User: The target is RNA polymerase sigma-70 factor from the Bacteroidota/Chlorobiota group, possibly just one domain of it.

Target sequence: MRSYTDDQFRAWGRGLLNADAASYAELFDATYDALHRYAMFITHDSASASDILQDVFLKLWQVRHTIDPNRSLKALMYQMVRNYSLNHERQKKRHATEAIVADSSTVGFDNLNDERLDAERLEQKLREWIEEMPSRRREAFMLSRFEGLSHEEIAALMNLAPKTVNNHIVLALQHIRSKLDRYKTE

Starting minibinder: MKKLKLSASDEEFFKWLREWHEEKREKYEKNPDLSFTLYPVFRRALKKTGSVSELLQFFFNKFSIP

Computed backbone of the complex, before any changes:
Amino acid sequence: MRSYTDDQFRAWGRGLLNADAASYAELFDATYDALHRYAMFITHDSASASDILQDVFLKLWQVRHTIDPNRSLKALMYQMVRNYSLNHERQKKRHATEAIVADSSTVGFDNLNDERLDAERLEQKLREWIEEMPSRRREAFMLSRFEGLSHEEIAALMNLAPKTVNNHIVLALQHIRSKLDRYKTE
Amino acid sequence: MKKLKLSASDEEFFKWLREWHEEKREKYEKNPDLSFTLYPVFRRALKKTGSVSELLQFFFNKFSIP
């Protein structure tokens, strides 16, 4: 999975510490979509994810002078998104004690060629296989394989032992590989 | 993207941030699948390989256990 390097995050962190607006804008452009996906993973609501991202980036600017350039800026940002998203979910659950369960997923199909249809089918299967995982295993897997966090960073983020994170990821990889093997032979 | 001035006040920064976040909000409202697309590498790999068979092999290698 392609992601920006630790050196690039360190350069952005130094820029933020010096109130360099260009560094802030570059960081925003480079990381917004990934962080939005993570907030979306937790909240299941795109509008909430957008609001959370606005709060996170505002807070990051406000506390920019406290940034330690020798600490992972990427890990800090994921921690902020996780904290804001979980707080949002706690508030939503308190207000949703009488809420209606809404089914909001819809998949539309237009005219597609055979190769595009096959690719969309594989993508849908991959989503299903990932969703079959227990929640913590799924989160650790996504953070490791799609967002590029190290196992130590994931352990700190999720408040788990590093060995537990490794076990989650190994089991997730075994699950996905087994499904891919079966898909290939069918 | 709108650039933020180096000497911007907090008020100018908040205005810039609000405008920029509204652009992002509109993008996700028009394309909600962007939020649910967890596998940008999947889409990039498909464009690069050009076939589902090669895509499967790519993911077998990508998800290998060391």

Every structure and binding outcome discussed here is a computational prediction, with no assay behind it.

The first mutant is Thr37→Ser, in the binder's second helix. What does it do to affinity?

Reply: The starting design has no reliable placement on the target, so Thr37 has no known partners. Predicted affinity holds about steady, and the mutant is equally hard to place. The starting design remains the incumbent.

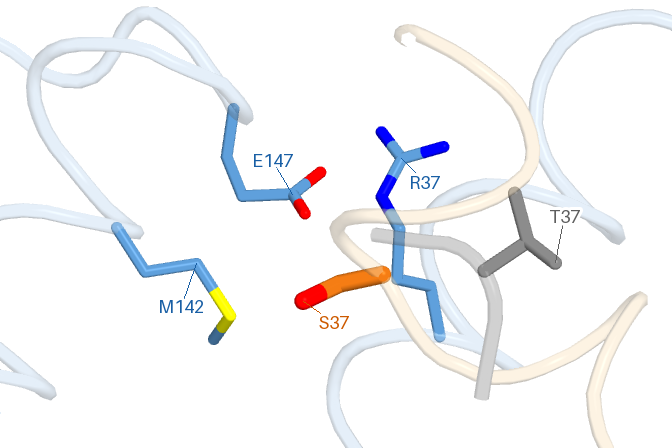
Thr37→Ser near target Arg37, Met142 and Glu147, with the old binder overlaid on the new pose; old side chains are gray, new ones orange and target residues blue. These views use one predicted model apiece and draw its polar contacts as dashes; the text counts only contacts that most of the models share.

User: How do Lys24→Leu in the first helix and Phe63→Val in the third affect the bound state?

Reply: Neither original residue has dependable contacts to go by. The modelled bound state is destabilised, and the pair is dropped. The mutant's position is uncertain too, so contacts cannot explain the decline.

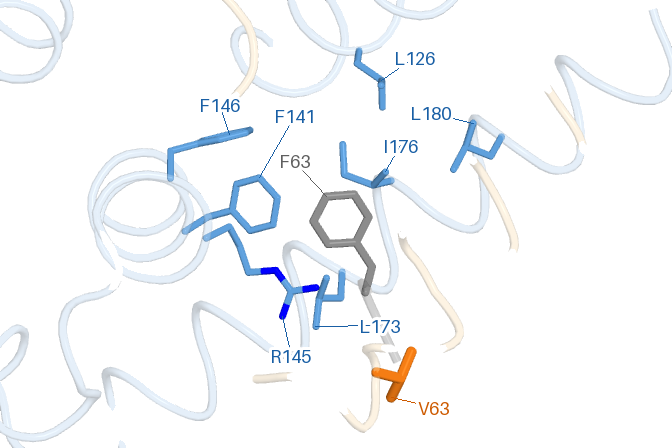
Phe63→Val with target Leu126, Phe141, Arg145, Phe146, Leu173, Ile176 and Leu180.

User: Would Gln57→Glu, in the third helix, strengthen the grip?

Reply: What Gln57 touches is also unknown. Predicted binding stays roughly where it was. The added negative charge yields no trustworthy pose, and the incumbent stands.

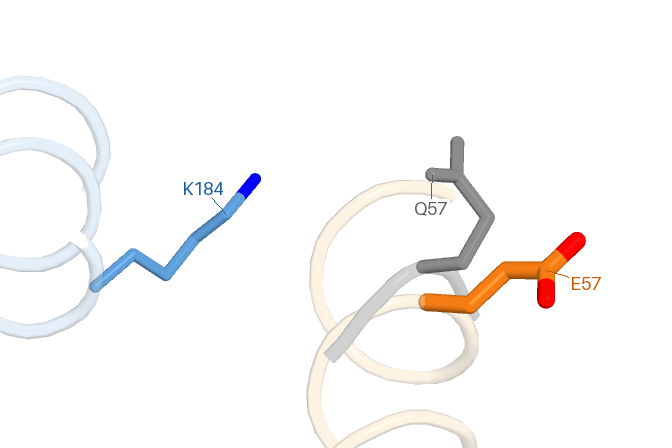
Gln57→Glu beside target Lys184.

User: Are Phe14→Ser in the first helix and the loop swaps Phe36→Arg and Ser64→Ala harmful or helpful together?

Reply: All three start without assignable contacts. They are helpful, the predictions suggest, and this mutant becomes the incumbent. It adopts a definite pose, with binder Arg36 forming a salt bridge to target Glu123, though close to the like charge of Arg127. Binder Ala64 grazes target Arg145, Leu173 and Arg177, while Ser14 has no consistent partner. The bridge may help, as may shedding two greasy rings, but no swap can be credited alone.

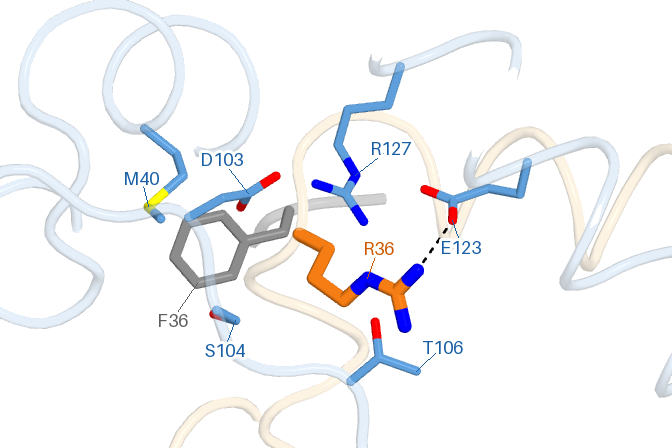
Phe36→Arg with target Met40, Asp103, Ser104, Thr106, Glu123 and Arg127.

User: Binder Lys5, in the opening loop, only brushes target Ala21. Does Lys5→Asp make the binder less effective?

Reply: Yes, it is predicted to bind less well, so Lys5 stays. Aspartate brushes the same alanine. Binder Leu6 gains contact with target Ala21, and binder Thr37 loses target Phe41. These small shifts do not clearly explain the result.

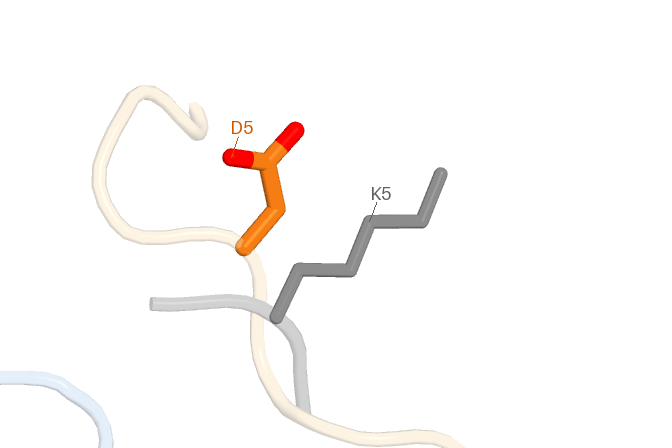
Lys5→Asp, with no target residue near enough to draw.

User: Binder Phe13 rests against target Tyr24 and Trp61, while Pro40, in the second helix, has no regular partner. What do Phe13→Leu and Pro40→Val do to affinity?

Reply: They raise predicted affinity greatly, giving a new incumbent. Leu13 keeps both aromatic partners, and Val40 meets target Arg37. Binder Trp20 gains target Tyr24, and binder Thr37 gains target Met142 and Phe146. Contacts with target Ala25, Ser46 and Leu53 are lost. Leucine may fit the aromatic patch more easily, and removing proline may steady the helix, but their contributions cannot be separated.

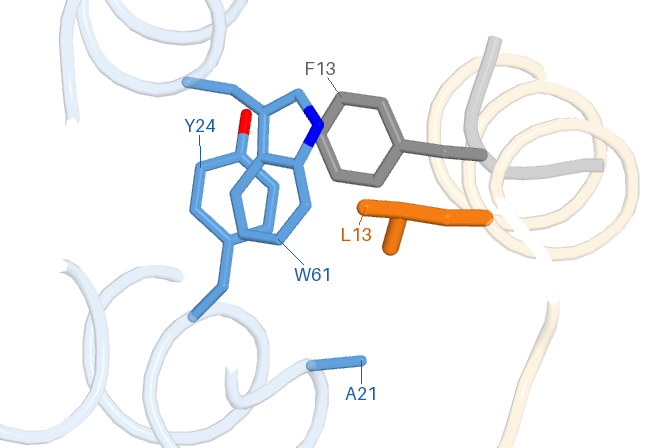
Phe13→Leu with target Ala21, Tyr24 and Trp61.

User: Binder His21, in the first helix, nestles among target Phe28, Tyr32, Gln54 and Phe57. Binder Val52, in the third, touches target Asp118 and Ala119, and its backbone hydrogen-bonds to Glu115. How do His21→Gln and Val52→Phe affect the bound state?

Reply: Its computed stability is essentially unaltered, and neither swap is kept. Gln21 gives up both phenylalanines and Gln54, but stays against target Tyr32 and hydrogen-bonds to it and the Ser50 backbone. Phe52 retains valine's contacts and adds target Leu122 and Tyr183. Gains may offset losses, or both swaps may matter little.

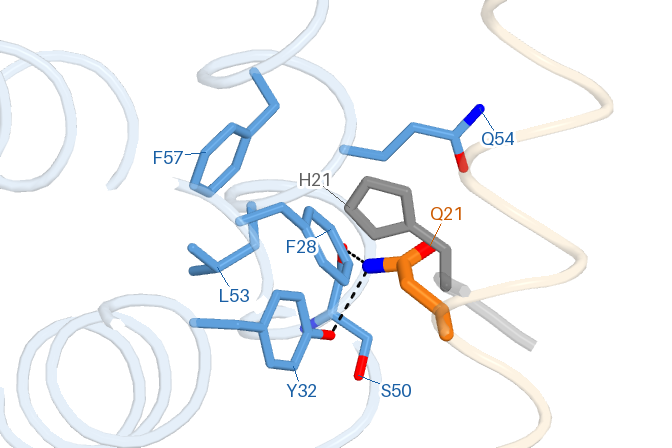
His21→Gln with target Phe28, Tyr32, Ser50, Leu53, Gln54 and Phe57.

User: Binder Arg44, in the second helix, lies near the like-charged target Arg37. Binder Ile65, in the tail, leans on target Leu173, Gln174 and Arg177. Would His21→Gln with Arg44→Glu and Ile65→Glu strengthen the grip?

Reply: No, the predicted grip weakens, and the incumbent stays. Gln21 again trades the phenylalanines for hydrogen bonds. Glu44 hydrogen-bonds to the backbone of target Met1, and Glu65 only skims target Leu173. Lost hydrophobic contact could contribute, but three simultaneous swaps leave the cause open.

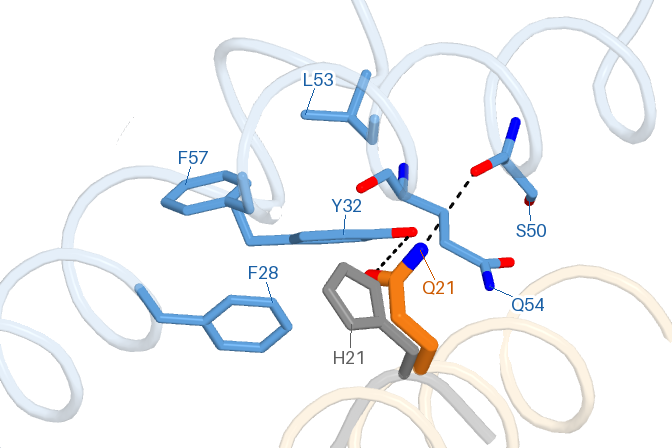
His21→Gln among target Phe28, Tyr32, Ser50, Leu53, Gln54 and Phe57.

User: Binder Phe42, in the second helix, lies along target Ala119, Leu122, Glu123 and Leu126. Is Phe42→His, paired with His21→Gln, harmful or helpful?

Reply: Very harmful, by prediction. The binder can no longer be placed reliably, and the pair is discarded. Since Gln21 was tolerated alongside Phe52, suspicion falls on His42, whose polar ring probably suits the target's leucines poorly. That swap is not tested alone, however.

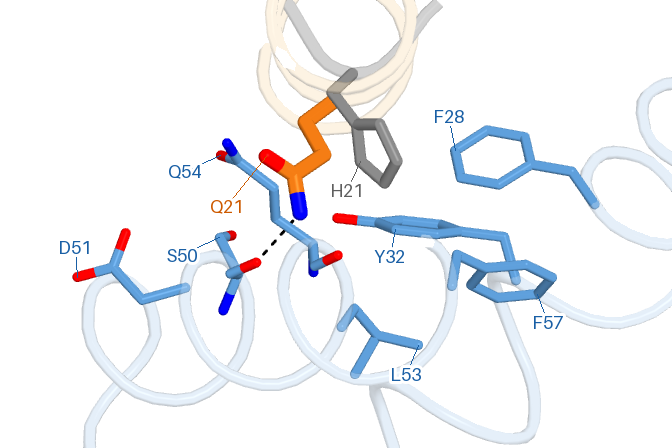
His21→Gln with target Phe28, Tyr32, Ser50, Asp51, Leu53, Gln54 and Phe57.

User: Binder Ser35, in the loop after the first helix, touches target Met40, and Val52 still sits by target Glu115, Asp118 and Ala119. Do Ser35→Thr and Val52→Phe make the binder less effective?

Reply: No, it is modelled as about equally effective, and the incumbent holds. Thr35 adds target His36, and Phe52 again reaches target Leu122 and Tyr183. Meanwhile, binder Trp16 takes over target Tyr24 and Ala25 from binder Trp20. There seems to be room for a ring at binder position 52, without a clear reward.

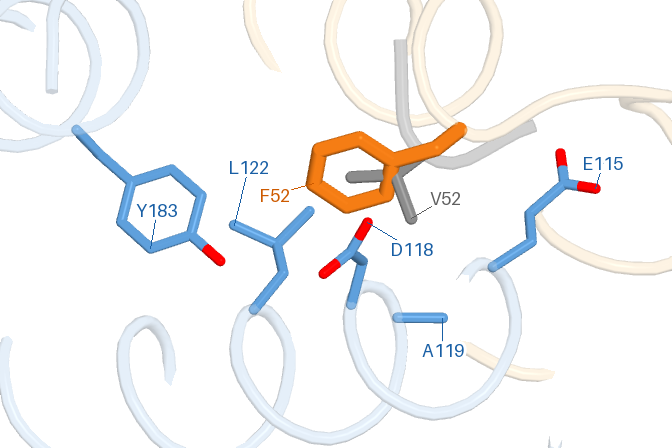
Val52→Phe with target Glu115, Asp118, Ala119, Leu122 and Tyr183.

User: Binder Arg25, in the first helix, touches target Ser50, forms a salt bridge with Asp51 and hydrogen-bonds to Gln54. Binder Leu38 meets target Leu126 and Arg127, and binder Phe59 shares that leucine. What do Arg25→Glu, Leu38→Met and Phe59→Tyr do to affinity?

Reply: They lower predicted affinity sharply, leaving no credible pose, and none is kept. Glu25 would face target Asp51 with a like charge, a plausible cause. A more flexible chain and an added hydroxyl around target Leu126 could also hurt.

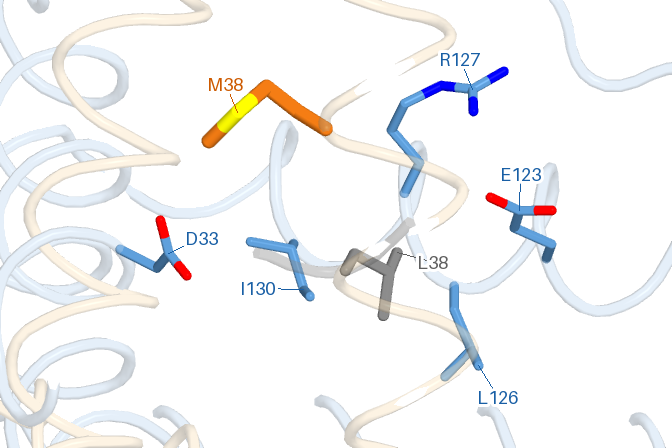
Leu38→Met with target Asp33, Glu123, Leu126, Arg127 and Ile130, the mutant overlaid on the earlier design's pose.

User: In the third helix, binder Leu56 contacts target Leu122, Tyr183 and Lys184. Binder Phe60 lies against target Arg177, Leu180, Asp181 and Lys184, with a backbone hydrogen bond to Arg177. How do Leu56→Ala and Phe60→Leu, plus His21→Ile in the aromatic pocket, affect the bound state?

Reply: The modelled bound state is strongly destabilised, so the incumbent remains. The binder shifts to another pose, where none of the new residues holds a lasting contact. Shrinking two neighbouring hydrophobic side chains probably weakens the third helix's hold, though Ile21 may share the blame.

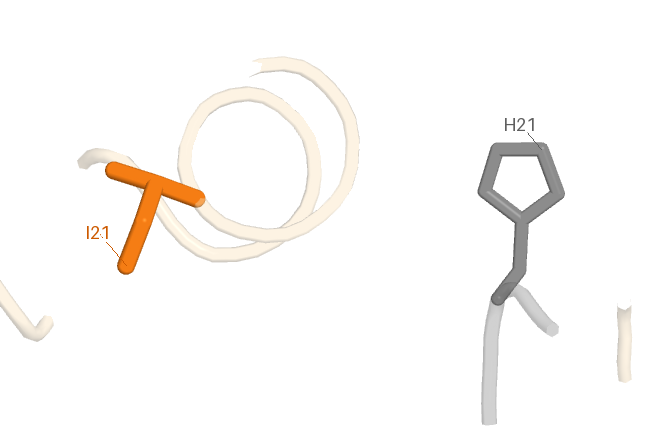
His21→Ile, with the old binder overlaid on the new pose and no target residue near enough to draw.

User: Would His21→Gln and Arg44→Glu strengthen the grip if Ile65 is left alone?

Reply: These again replace the histidine among the target's aromatics and the arginine near target Arg37. Predicted binding weakens, and the pair is dropped. Gln21 makes the same hydrogen bonds as before, and Glu44 meets target Met1. The earlier decline therefore did not require Glu65. Glu44 is suspect, since Gln21 can be tolerated, but the contacts do not explain why relieving a repulsion would hurt.

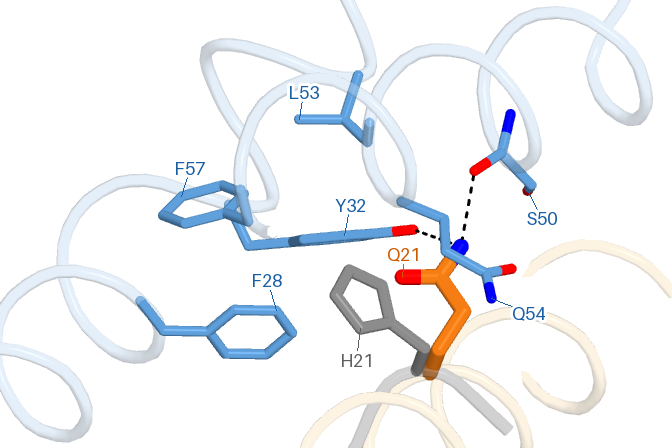
His21→Gln beside target Phe28, Tyr32, Ser50, Leu53, Gln54 and Phe57.

User: Binder Thr37 now sits against target Met142 and Phe146. Is Thr37→Ser harmful or helpful in this setting?

Reply: Helpful, according to the prediction, and this mutant becomes the incumbent. Ser37 lets go of target Met142, keeps Phe146 and hydrogen-bonds to Glu147. Binder Leu38 also reaches target Phe146, binder Ser35 hydrogen-bonds to target His36, and binder Arg44 no longer crowds target Arg37. Losing the methyl group probably lets this region settle more closely. The same swap made little difference in the starting design, perhaps because there was no settled interface to refine.

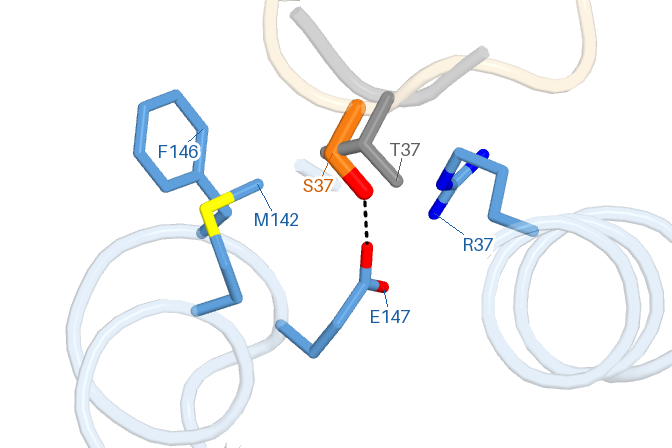
Thr37→Ser with target Arg37, Met142, Phe146 and Glu147.

User: Binder Arg25 still engages target Ser50, Asp51 and Gln54. Does Arg25→Met alone make the binder less effective?

Reply: Yes, far less effective in the prediction, so Arg25 stays. No dependable pose survives. Methionine is long but cannot supply the salt bridge or replace arginine's hydrogen bonding. With the earlier Glu25 mutant, this suggests that the site needs a positive, hydrogen-bonding group.

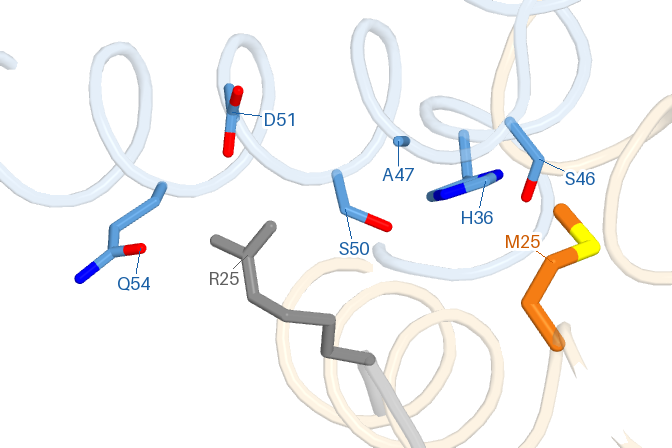
Arg25→Met with target His36, Ser46, Ala47, Ser50, Asp51 and Gln54, the mutant overlaid on the earlier design's pose.

User: Binder Arg43, in the second helix, forms a salt bridge with target Glu123. What does Arg43→Gln do to affinity?

Reply: Nothing meaningful is predicted, and the incumbent is retained. Gln43 only grazes the glutamate, and binder Met1 and Leu56 shed some contacts. This bridge appears dispensable, perhaps because water competes for its charges.

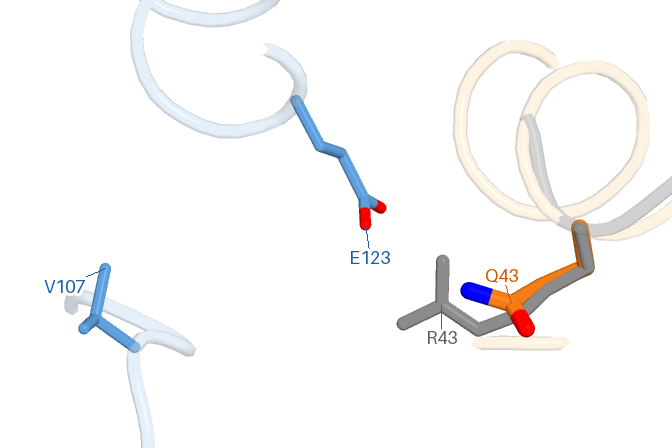
Arg43→Gln with target Val107 and Glu123.

User: Binder Lys24, in the first helix, stretches along target Phe28 and Tyr32 and forms a salt bridge with Asp33. How does Lys24→Phe affect the bound state?

Reply: The computed bound state is severely destabilised, with no convincing placement left, and the swap is rejected. Lysine seems to do two jobs, laying its carbon chain against the rings and presenting its charge to the aspartate. Phenylalanine lacks the charge and may be too bulky. Leucine here also belonged to a poorer mutant, though alongside another swap and in an uncertain pose.

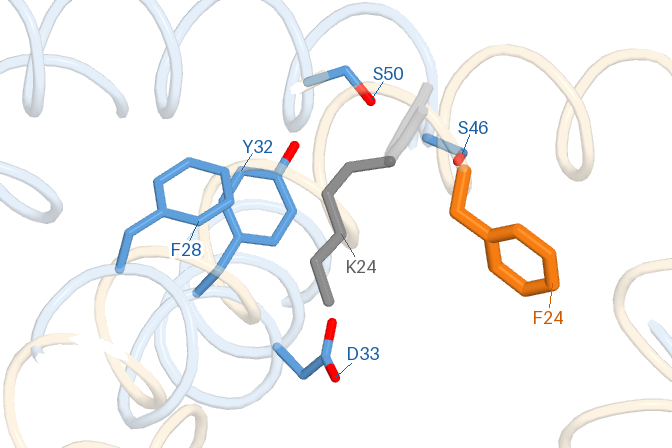
Lys24→Phe with target Phe28, Tyr32, Asp33, Ser46 and Ser50, the mutant overlaid on the earlier design's pose.

User: Which design is best overall, and what does this target want from a binder?

Reply: The best carries Phe13→Leu, Phe14→Ser, Phe36→Arg, Thr37→Ser, Pro40→Val and Ser64→Ala. It is predicted to bind far better than the start, with a confidently modelled interface.

Its sequence is: MKKLKLSASDEELSKWLREWHEEKREKYEKNPDLSRSLYVVFRRALKKTGSVSELLQFFFNKFAIP

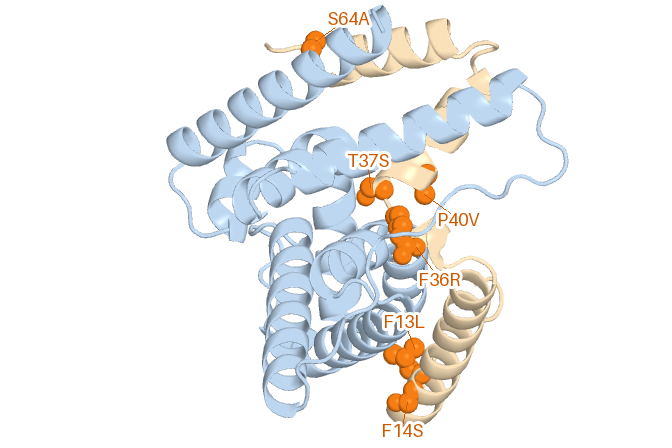
The whole final complex, with the target pale blue, the binder pale orange and side chains that differ from the start as orange spheres.

The predictions favor a first helix that combines hydrophobic contact with well-placed positive charge. Binder Leu13, Trp20 and His21 cover the target's aromatic surface of Tyr24, Phe28, Tyr32, Phe57 and Trp61. The clearest requirements are binder Lys24 opposite target Asp33 and binder Arg25 opposite target Asp51.

In the middle, they favor a small hydroxyl at binder position 37, bonding to target Glu147. Binder Arg36 ends up paired with target Asp103, though its own contribution is untested.

They also favor keeping large hydrophobic side chains at binder positions 38, 42, 56, 59, 60, 63 and 65, against target Leu122, Leu126, Phe146, Leu173 and Leu180. That evidence comes from combined swaps, so it is less certain for any one position.

The changes to avoid are hydrophobic replacements for binder Lys24 or Arg25, shrinking or adding polarity to that hydrophobic face, and acids at binder position 5 and probably 25 and 44. Extra bulk at binder position 52 and the salt bridge from binder Arg43 make little predicted difference.